# Designing a minibinder for UPF0237 protein ENS81_09450

The target is the bacterial UPF0237 protein ENS81_09450.

Target sequence: MPERVILTAVGQNRPGVLAEITAAIAKLQGNVLDISQKMMQNYFNLIMLVDISGAKADFARFKAKLEATGAKGGYAVSVQHEEVFHYMHRV

Starting binder sequence: SNKEAFLEFTEENFPDHLDLVRRHFRKMVARAEADGVADDDPRLIPHMARFIREFYADLRRRHQ

Predicted structure:
């Protein structure tokens, strides 16, 4: 069954943050479908659409693992069900 | 400014919900100012994170 989540992250900009997040997603076998990113002077903002239907984790575990990755890395991660994606309108 | 860039990015990603984005942004700014958090202060990060949690929850409530 298809299952997709919106992953958002905000934090202090530093080398390797995106690689850390995408590596954590790949380790759980999530598939990144879309990325929107804004680099600010001191901070980054990231919104990602991730397919977790083939992942090694259900939603709750995927969310917990990614949010813990953020906490260990010093940035904030939020994982929400696909319904937030339906409210995004990029154009 | 960092706060303005955060707002613009959020508006770009939720163009159909600008009133709600701006309402939550004003709340975030007011809280950061009450805490004495400057635009380049790392303490702005938890304020942005709170914005994300509250805005997304509010958006979901309004569409149920």
């Amino acid at each position: 069954m298809p299952e997709r989540v919106i992953l958002t992250a905000v934090g202090q900009n530093r080398p390797g943050v995106l690689a850390e997040i995408t590596a954590a997603i790949a380790k759980l076998q999530g598939n990144v479908l879309d990325i929107s990113q804004k680099m600010m002077q001191n901070y980054f903002n990231l919104i990602m659409l991730v397919d977790i239907s083939g992942a090694k984790a259900d939603f709750a575990r995927f969310k917990a693992k990614l949010e813990a990755t953020g906490a260990k890395g010093g940035y904030a991660v939020s994982v929400q069900h696909e319904e937030v994606f339906h409210y995004m309108h990029r154009v | 400014s960092n706060k303005e860039a955060f707002l613009e990015f959020t508006e770009e990603n939720f163009p159909d919900h600008l009133d709600l984005v701006r309402r939550h942004f004003r709340k975030m700014v007011a809280r950061a100012e009450a805490d004495g958090v400057a635009d380049d202060d790392p303490r702005l990060i938890p304020h942005m994170a709170r914005f994300i949690r509250e805005f997304y929850a509010d958006l979901r409530r309004r569409h149920q």

All structures and outcomes here are computed predictions, with nothing measured in a lab.

## 1. What does D16→H / L44→R / L59→F do?

The variant ranks about level with the start, which remains the working design. In the binder's helix 3, position 59 trades target Y87 for V84, and position 44 loses a faint contact with target Y43. Loop residue 16 stays at the fringe of the interface.

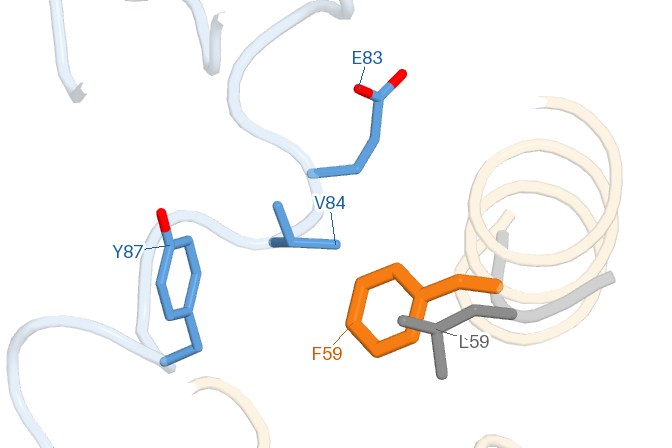
L59→F near target E83, V84 and Y87, with the old side chain gray, the new one orange and the target's residues blue. Here and below, any dashes link polar atoms that lie close in one sampled model; only those that persist from model to model count as bonds in the text.

## 2. How does P42→L fare?

It ranks far lower, and the binder can no longer be placed reliably. Its P42, in helix 3, only grazes target Q12 and Y43, so lost contacts explain little. Leucine may simply fit this spot poorly.

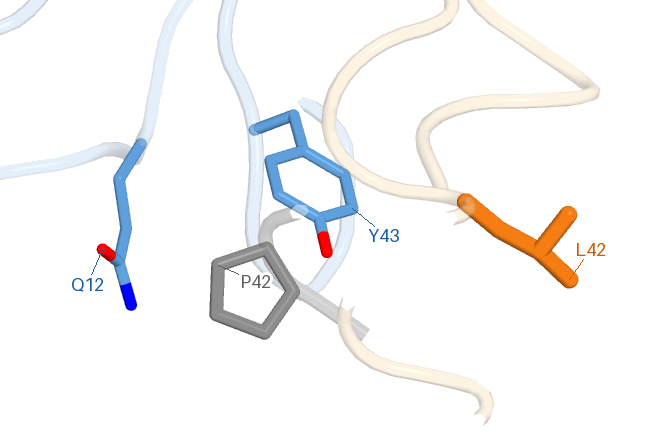
P42→L overlaid on the earlier pose, beside target Q12 and Y43.

## 3. What follows from F6→Y / D40→P?

The pair is predicted to impair binding severely, leaving the pose uncertain. Beforehand, binder F6 in helix 1 rests against target N45, and loop residue D40 makes a backbone hydrogen bond to target Y43. Either the added hydroxyl or proline's backbone constraint could be responsible.

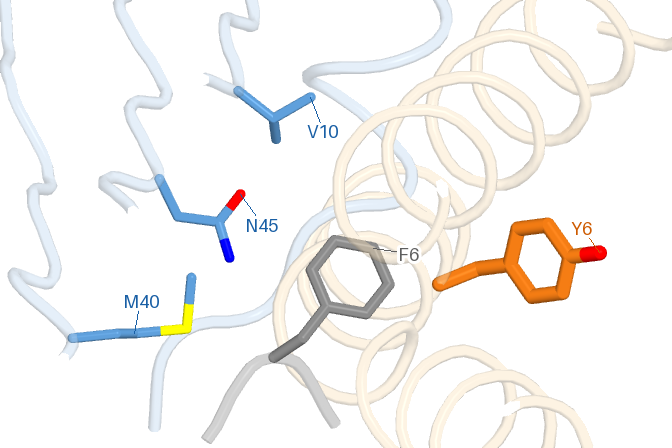
F6→Y overlaid on the earlier pose, near target V10, M40 and N45.

## 4. What about F6→D / T10→Y / D58→E?

This variant ranks higher and becomes the working design. In helix 1, D6 replaces the phenylalanine's contact with hydrogen bonds to target Y43 and N45. Where binder T10 had no steady partner, Y10 hydrogen-bonds to target N45 and lies against N45 and I47. Position 58 stays out of the interface. Tyrosine's reach plausibly helps, though its effect is not isolated.

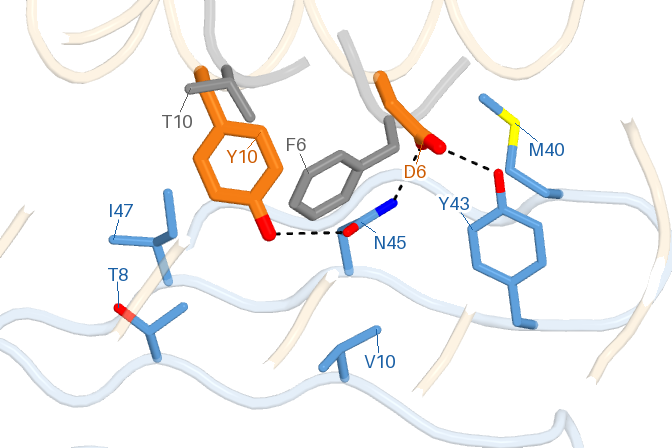
F6→D / T10→Y with target residues including Y43, N45 and I47.

## 5. How does F14→W / D40→G compare?

It scores below the working design, and the pose changes. Binder loop residue 14 keeps target I47 but swaps F85 for I6, while residue 40's backbone hydrogen bond moves from target N42 to Q12. The larger ring or the more flexible glycine might drive the shift.

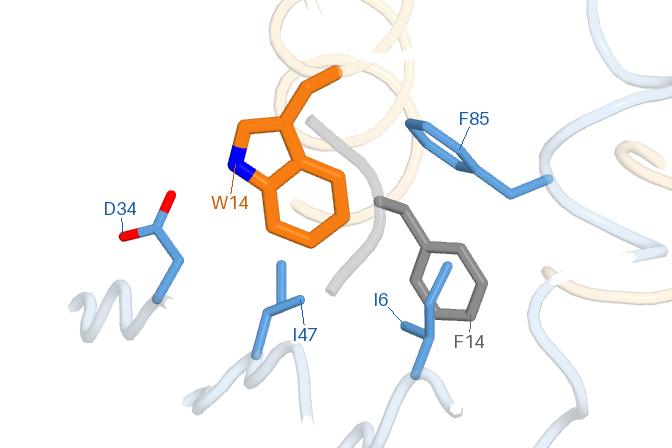
F14→W near target I6, D34, I47 and F85, with the old binder overlaid on the new pose.

## 6. What is the effect of F9→T / A49→K?

It is computed to be strongly unfavorable, with no dependable pose. Binder F9, in helix 1, spreads over target strand residues S36, Q37, K38, N45 and I47, a surface threonine is probably too small to cover. Lysine also brings length and charge where binder A49 skims target V10 and A76.

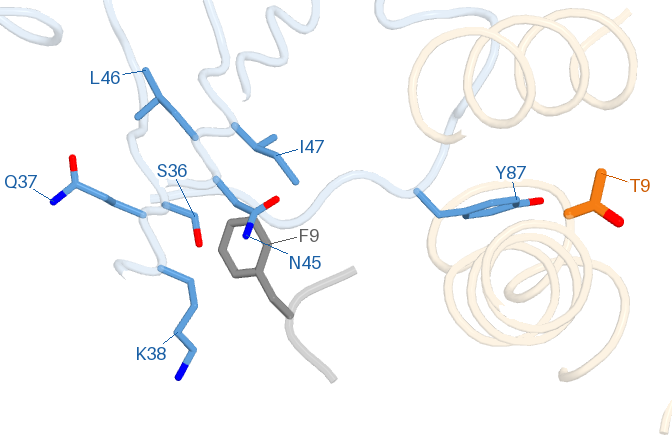
F9→T overlaid on the earlier pose, with target residues including S36, K38 and I47.

## 7. Where does D6→E / F9→L / N13→G rank?

Far below the working design, and its placement is unresolved. These helix 1 edits lengthen a hydrogen-bond partner of target Y43 and N45, remove F9's ring, and delete the side chain that bonds to target S36. Glycine may also loosen the helix.

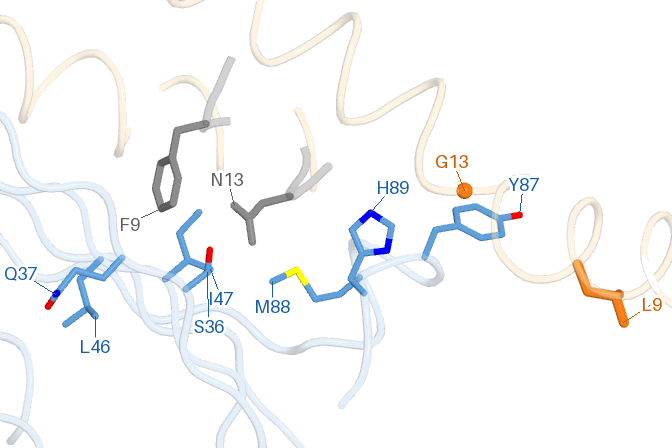
F9→L / N13→G overlaid on the earlier pose, with target residues including S36, Q37 and I47.

## 8. What happens with N2→S / F14→A / A49→L?

Predicted binding weakens sharply, and no clear pose emerges. Binder N2 and A49 make only glancing contacts, whereas F14 nestles against target I47 and F85. Losing that ring is a plausible cause, though crowding at position 49 is also possible.

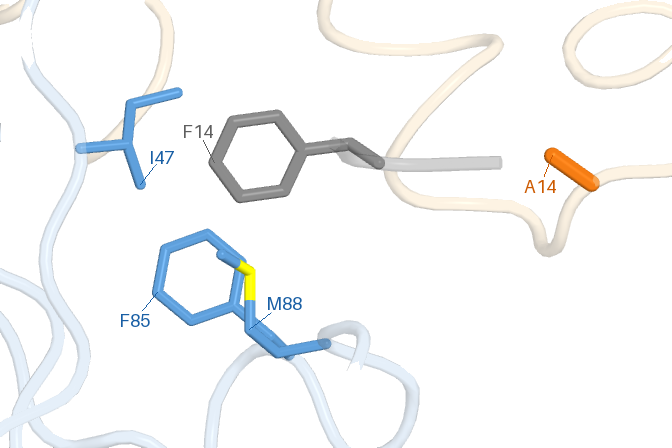
F14→A overlaid on the earlier pose, beside target I47, F85 and M88.

## 9. How does F9→M / E12→T / R60→M turn out?

It ranks much lower, without a trustworthy pose. Binder E12 has no steady contact to lose, but R60 leans on target Q80 and V84. Flexible methionine may also be a poor substitute for F9's flat ring on the target's strands.

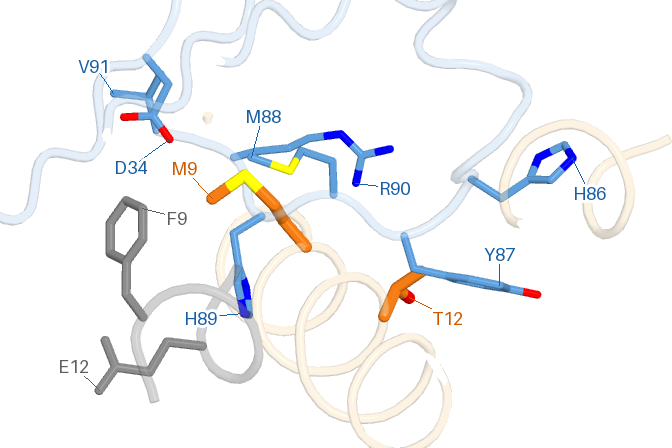
F9→M / E12→T overlaid on the earlier pose, with target residues including D34, Y87 and M88.

## 10. What does D6→F / Y10→H / R60→E bring?

These edits are predicted to impair binding. Binder position 6 loses its hydrogen bonds to target Y43 and N45, and H10 only brushes N45, giving up tyrosine's bond and packing. In helix 3, E60 keeps target V84 but sits near target E83, where like charges probably repel.

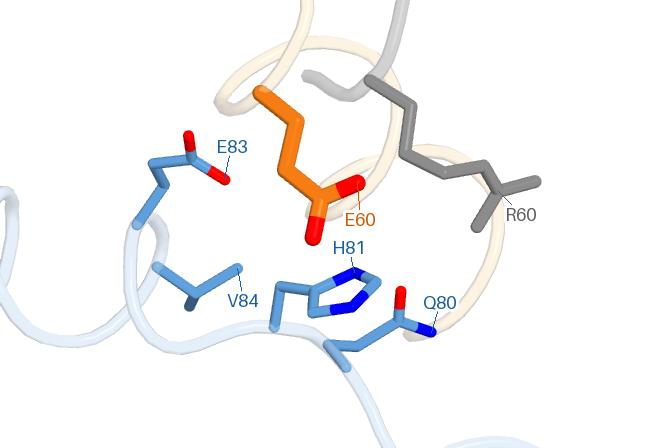
R60→E beside target Q80, H81, E83 and V84.

## 11. What does I45→G do alone?

It is computed to be unfavorable. Binder I45, in helix 3, fits against target V10, G11, Q12 and Y43, while glycine retains just a trace of contact with V10. This single edit suggests that the nonpolar bulk matters, although glycine could also destabilize the helix.

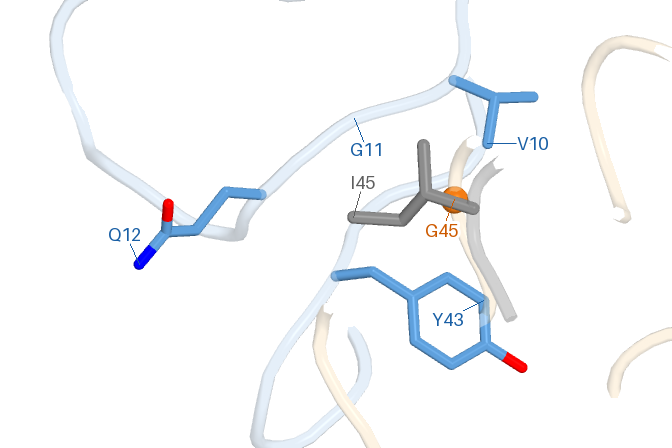
I45→G beside target V10, G11, Q12 and Y43.

## 12. How about E12→R / I52→T / R60→S?

The variant ranks lower. Binder I52, in helix 3, covers target T8 and V10, but the smaller, polar threonine scarcely reaches T8 and S78. Binder S60 hydrogen-bonds to target Q80 without arginine's V84 contact, and position 12 stays unengaged. Reduced packing seems the likely cost.

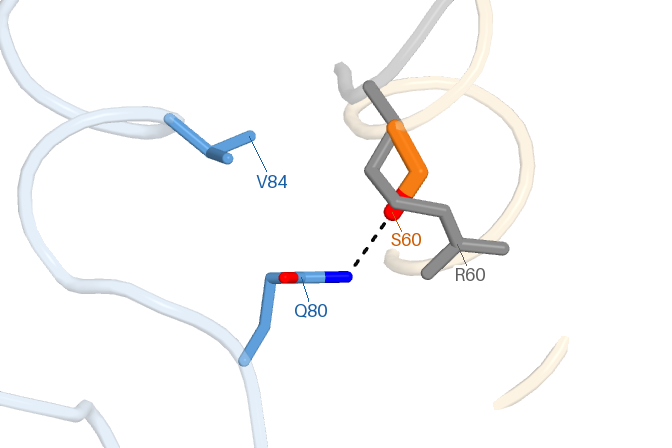
R60→S beside target Q80 and V84.

## 13. What does D6→V do alone?

It is predicted to improve binding and is carried forward. Binder position 6 gives up hydrogen bonds to target Y43 and N45 for nonpolar contact with target M40. Binder F9 adds target L46, and binder D40 and D41 gain backbone hydrogen bonds to target Y43. Aspartate's bonds are thus dispensable, perhaps because they hardly repay the cost of stripping water from a charge.

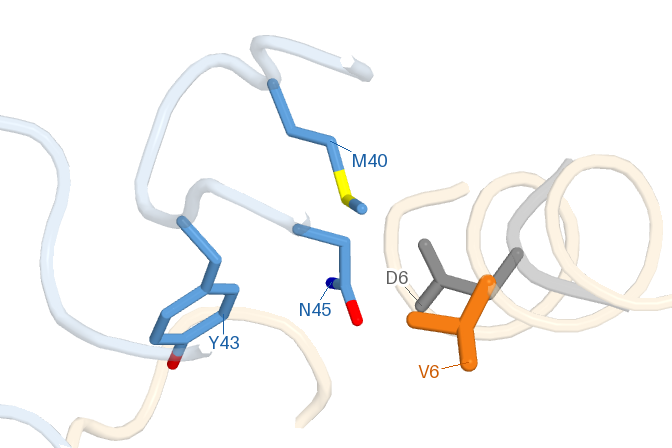
D6→V beside target M40, Y43 and N45.

## 14. What comes of N2→M / D40→I / L59→P?

The variant scores far below the working design and cannot be positioned with confidence. Before the edits, binder N2 and D40 engage target Y43, and binder L59 meets target F85. Proline within helix 3 is a natural suspect, since it interrupts helical hydrogen bonding.

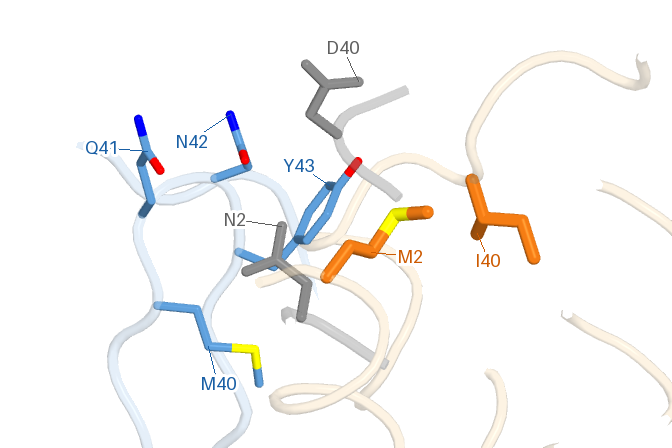
N2→M / D40→I overlaid on the earlier pose, near target M40, Q41, N42 and Y43.

## 15. How does D16→E / L59→F / R60→H fare?

It ranks lower, which the edited residues' contacts do not explain. Binder E16 gains a hydrogen bond to target H89, while F59 keeps target F85 and H60 keeps target Q80 and V84. Elsewhere, binder N2, F9 and H17 lose touch with target Y43, L46 and M88, respectively.

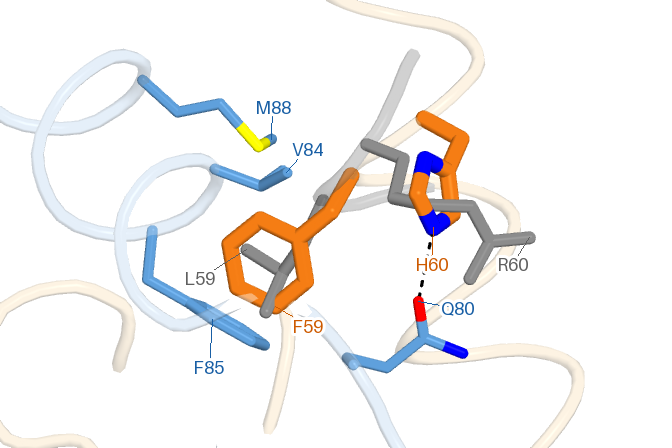
L59→F / R60→H near target Q80, V84, F85 and M88.

## 16. What is the result of F9→D / I45→M?

It is predicted to weaken binding greatly, leaving the pose in doubt. A short, charged side chain replaces binder F9's broad contact with the target's strands, a likely penalty. Methionine also reshapes the side chain facing target G11, Q12 and Y43, so the blame cannot be assigned.

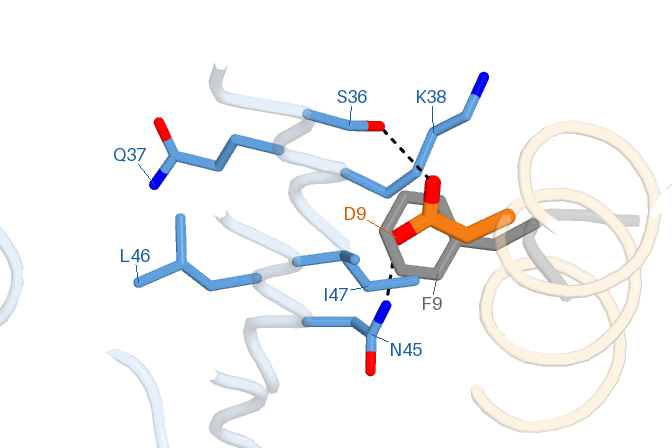
F9→D near target S36, Q37, K38, N45, L46 and I47.

## 17. Where does K3→L / P42→T rank?

It scores above the working design and replaces it. Binder T42 settles against target Q12 and N42, where proline only skimmed Y43, and L3 in helix 1 lightly meets target Y43. New hydrogen bonds involving backbone atoms join binder H17, D39 and D40 to target F85, Y43 and N42, respectively, though binder A5 and V6 leave target M40. Small, polar threonine may suit these polar loop residues better than leucine, but L3 could contribute too.

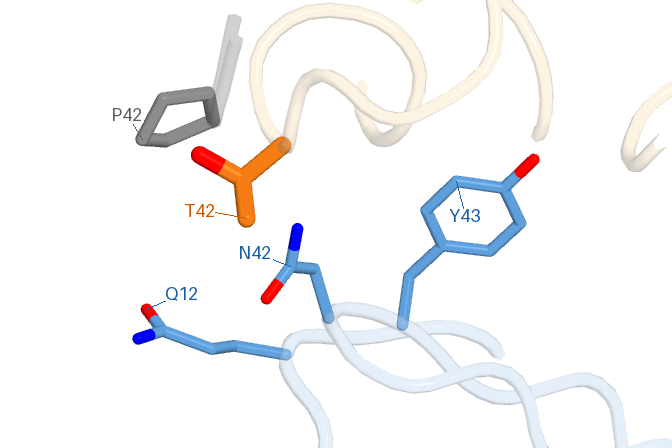
P42→T beside target Q12, N42 and Y43.

## 18. What happens with F14→L / I45→T?

The pair is computed to be unfavorable. Binder L14 holds target F85 but loses I47, and binder T45 holds target G11 and Q12 but loses Y43. Both smaller side chains appear to span less of their sites.

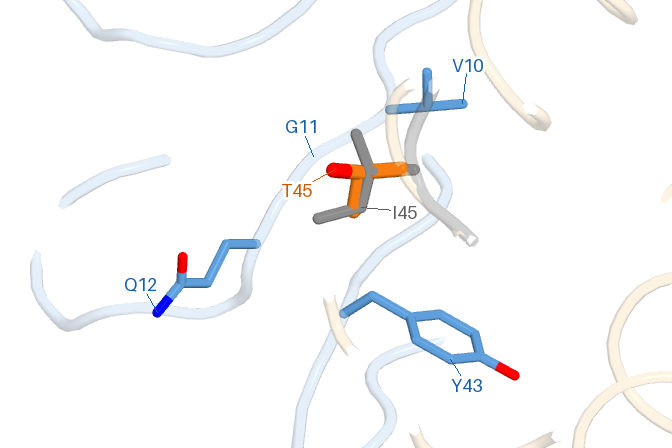
I45→T near target V10, G11, Q12 and Y43.

## 19. How does N2→M / I52→M / Y56→S compare?

It ranks lower. Binder Y56, in helix 3, hydrogen-bonds to target T8 and lies across T8, S78, Q80 and F85, whereas serine merely grazes target V84 and F85. Binder M52 loses target V10, and binder R60 loses its bond to target Q80. Position 2 keeps target M40, so the cost probably lies in helix 3.

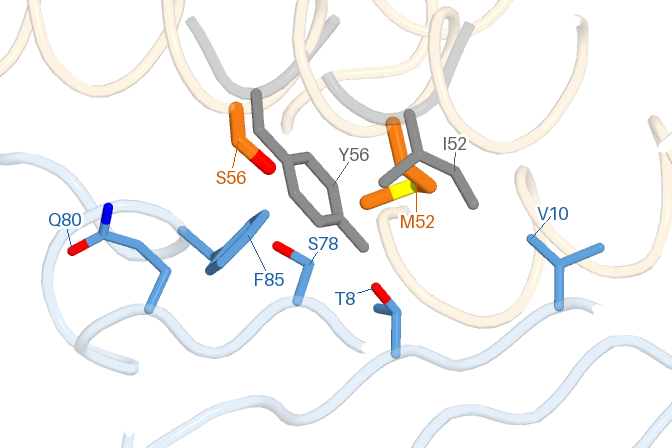
I52→M / Y56→S near target T8, V10, S78, Q80 and F85.

## What does this target want from a binder?

The best design is variant 17, which carries K3→L / F6→V / T10→Y / P42→T / D58→E. It ranks far above the start, and its interface is confidently predicted.

Final binder sequence: SNLEAVLEFYEENFPDHLDLVRRHFRKMVARAEADGVADDDTRLIPHMARFIREFYAELRRRHQ

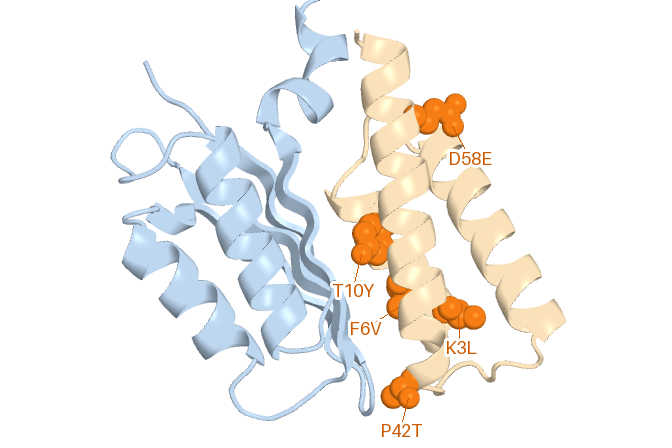
The final complex, with the target pale blue, the binder pale orange and side chains that differ from the start as orange spheres.

In the binder's helix 1 and following loop, the predictions favor aromatic rings: F9 across the target's strands, Y10 at target N45 and I47, and F14 between target I47 and F85. Binder N13 adds a hydrogen bond to target S36. Every variant replacing F9 ranks far lower, though each carries other edits. At position 6, valine is preferred to aspartate.

In helix 3, they favor small, polar T42 beside target Q12 and N42, branched nonpolar I45 and I52, and a broad Y56 ring whose side chain can also hydrogen-bond. Binder M48, L59 and R60 extend this face, while the preceding loop forms backbone hydrogen bonds with target N42 and Y43.

The predictions argue most directly against leucine at binder position 42 and glycine at 45. Combined edits also suggest avoiding smaller side chains at 9, 10, 14, 52 and 56, proline at 40 or 59, and a negative charge near target E83.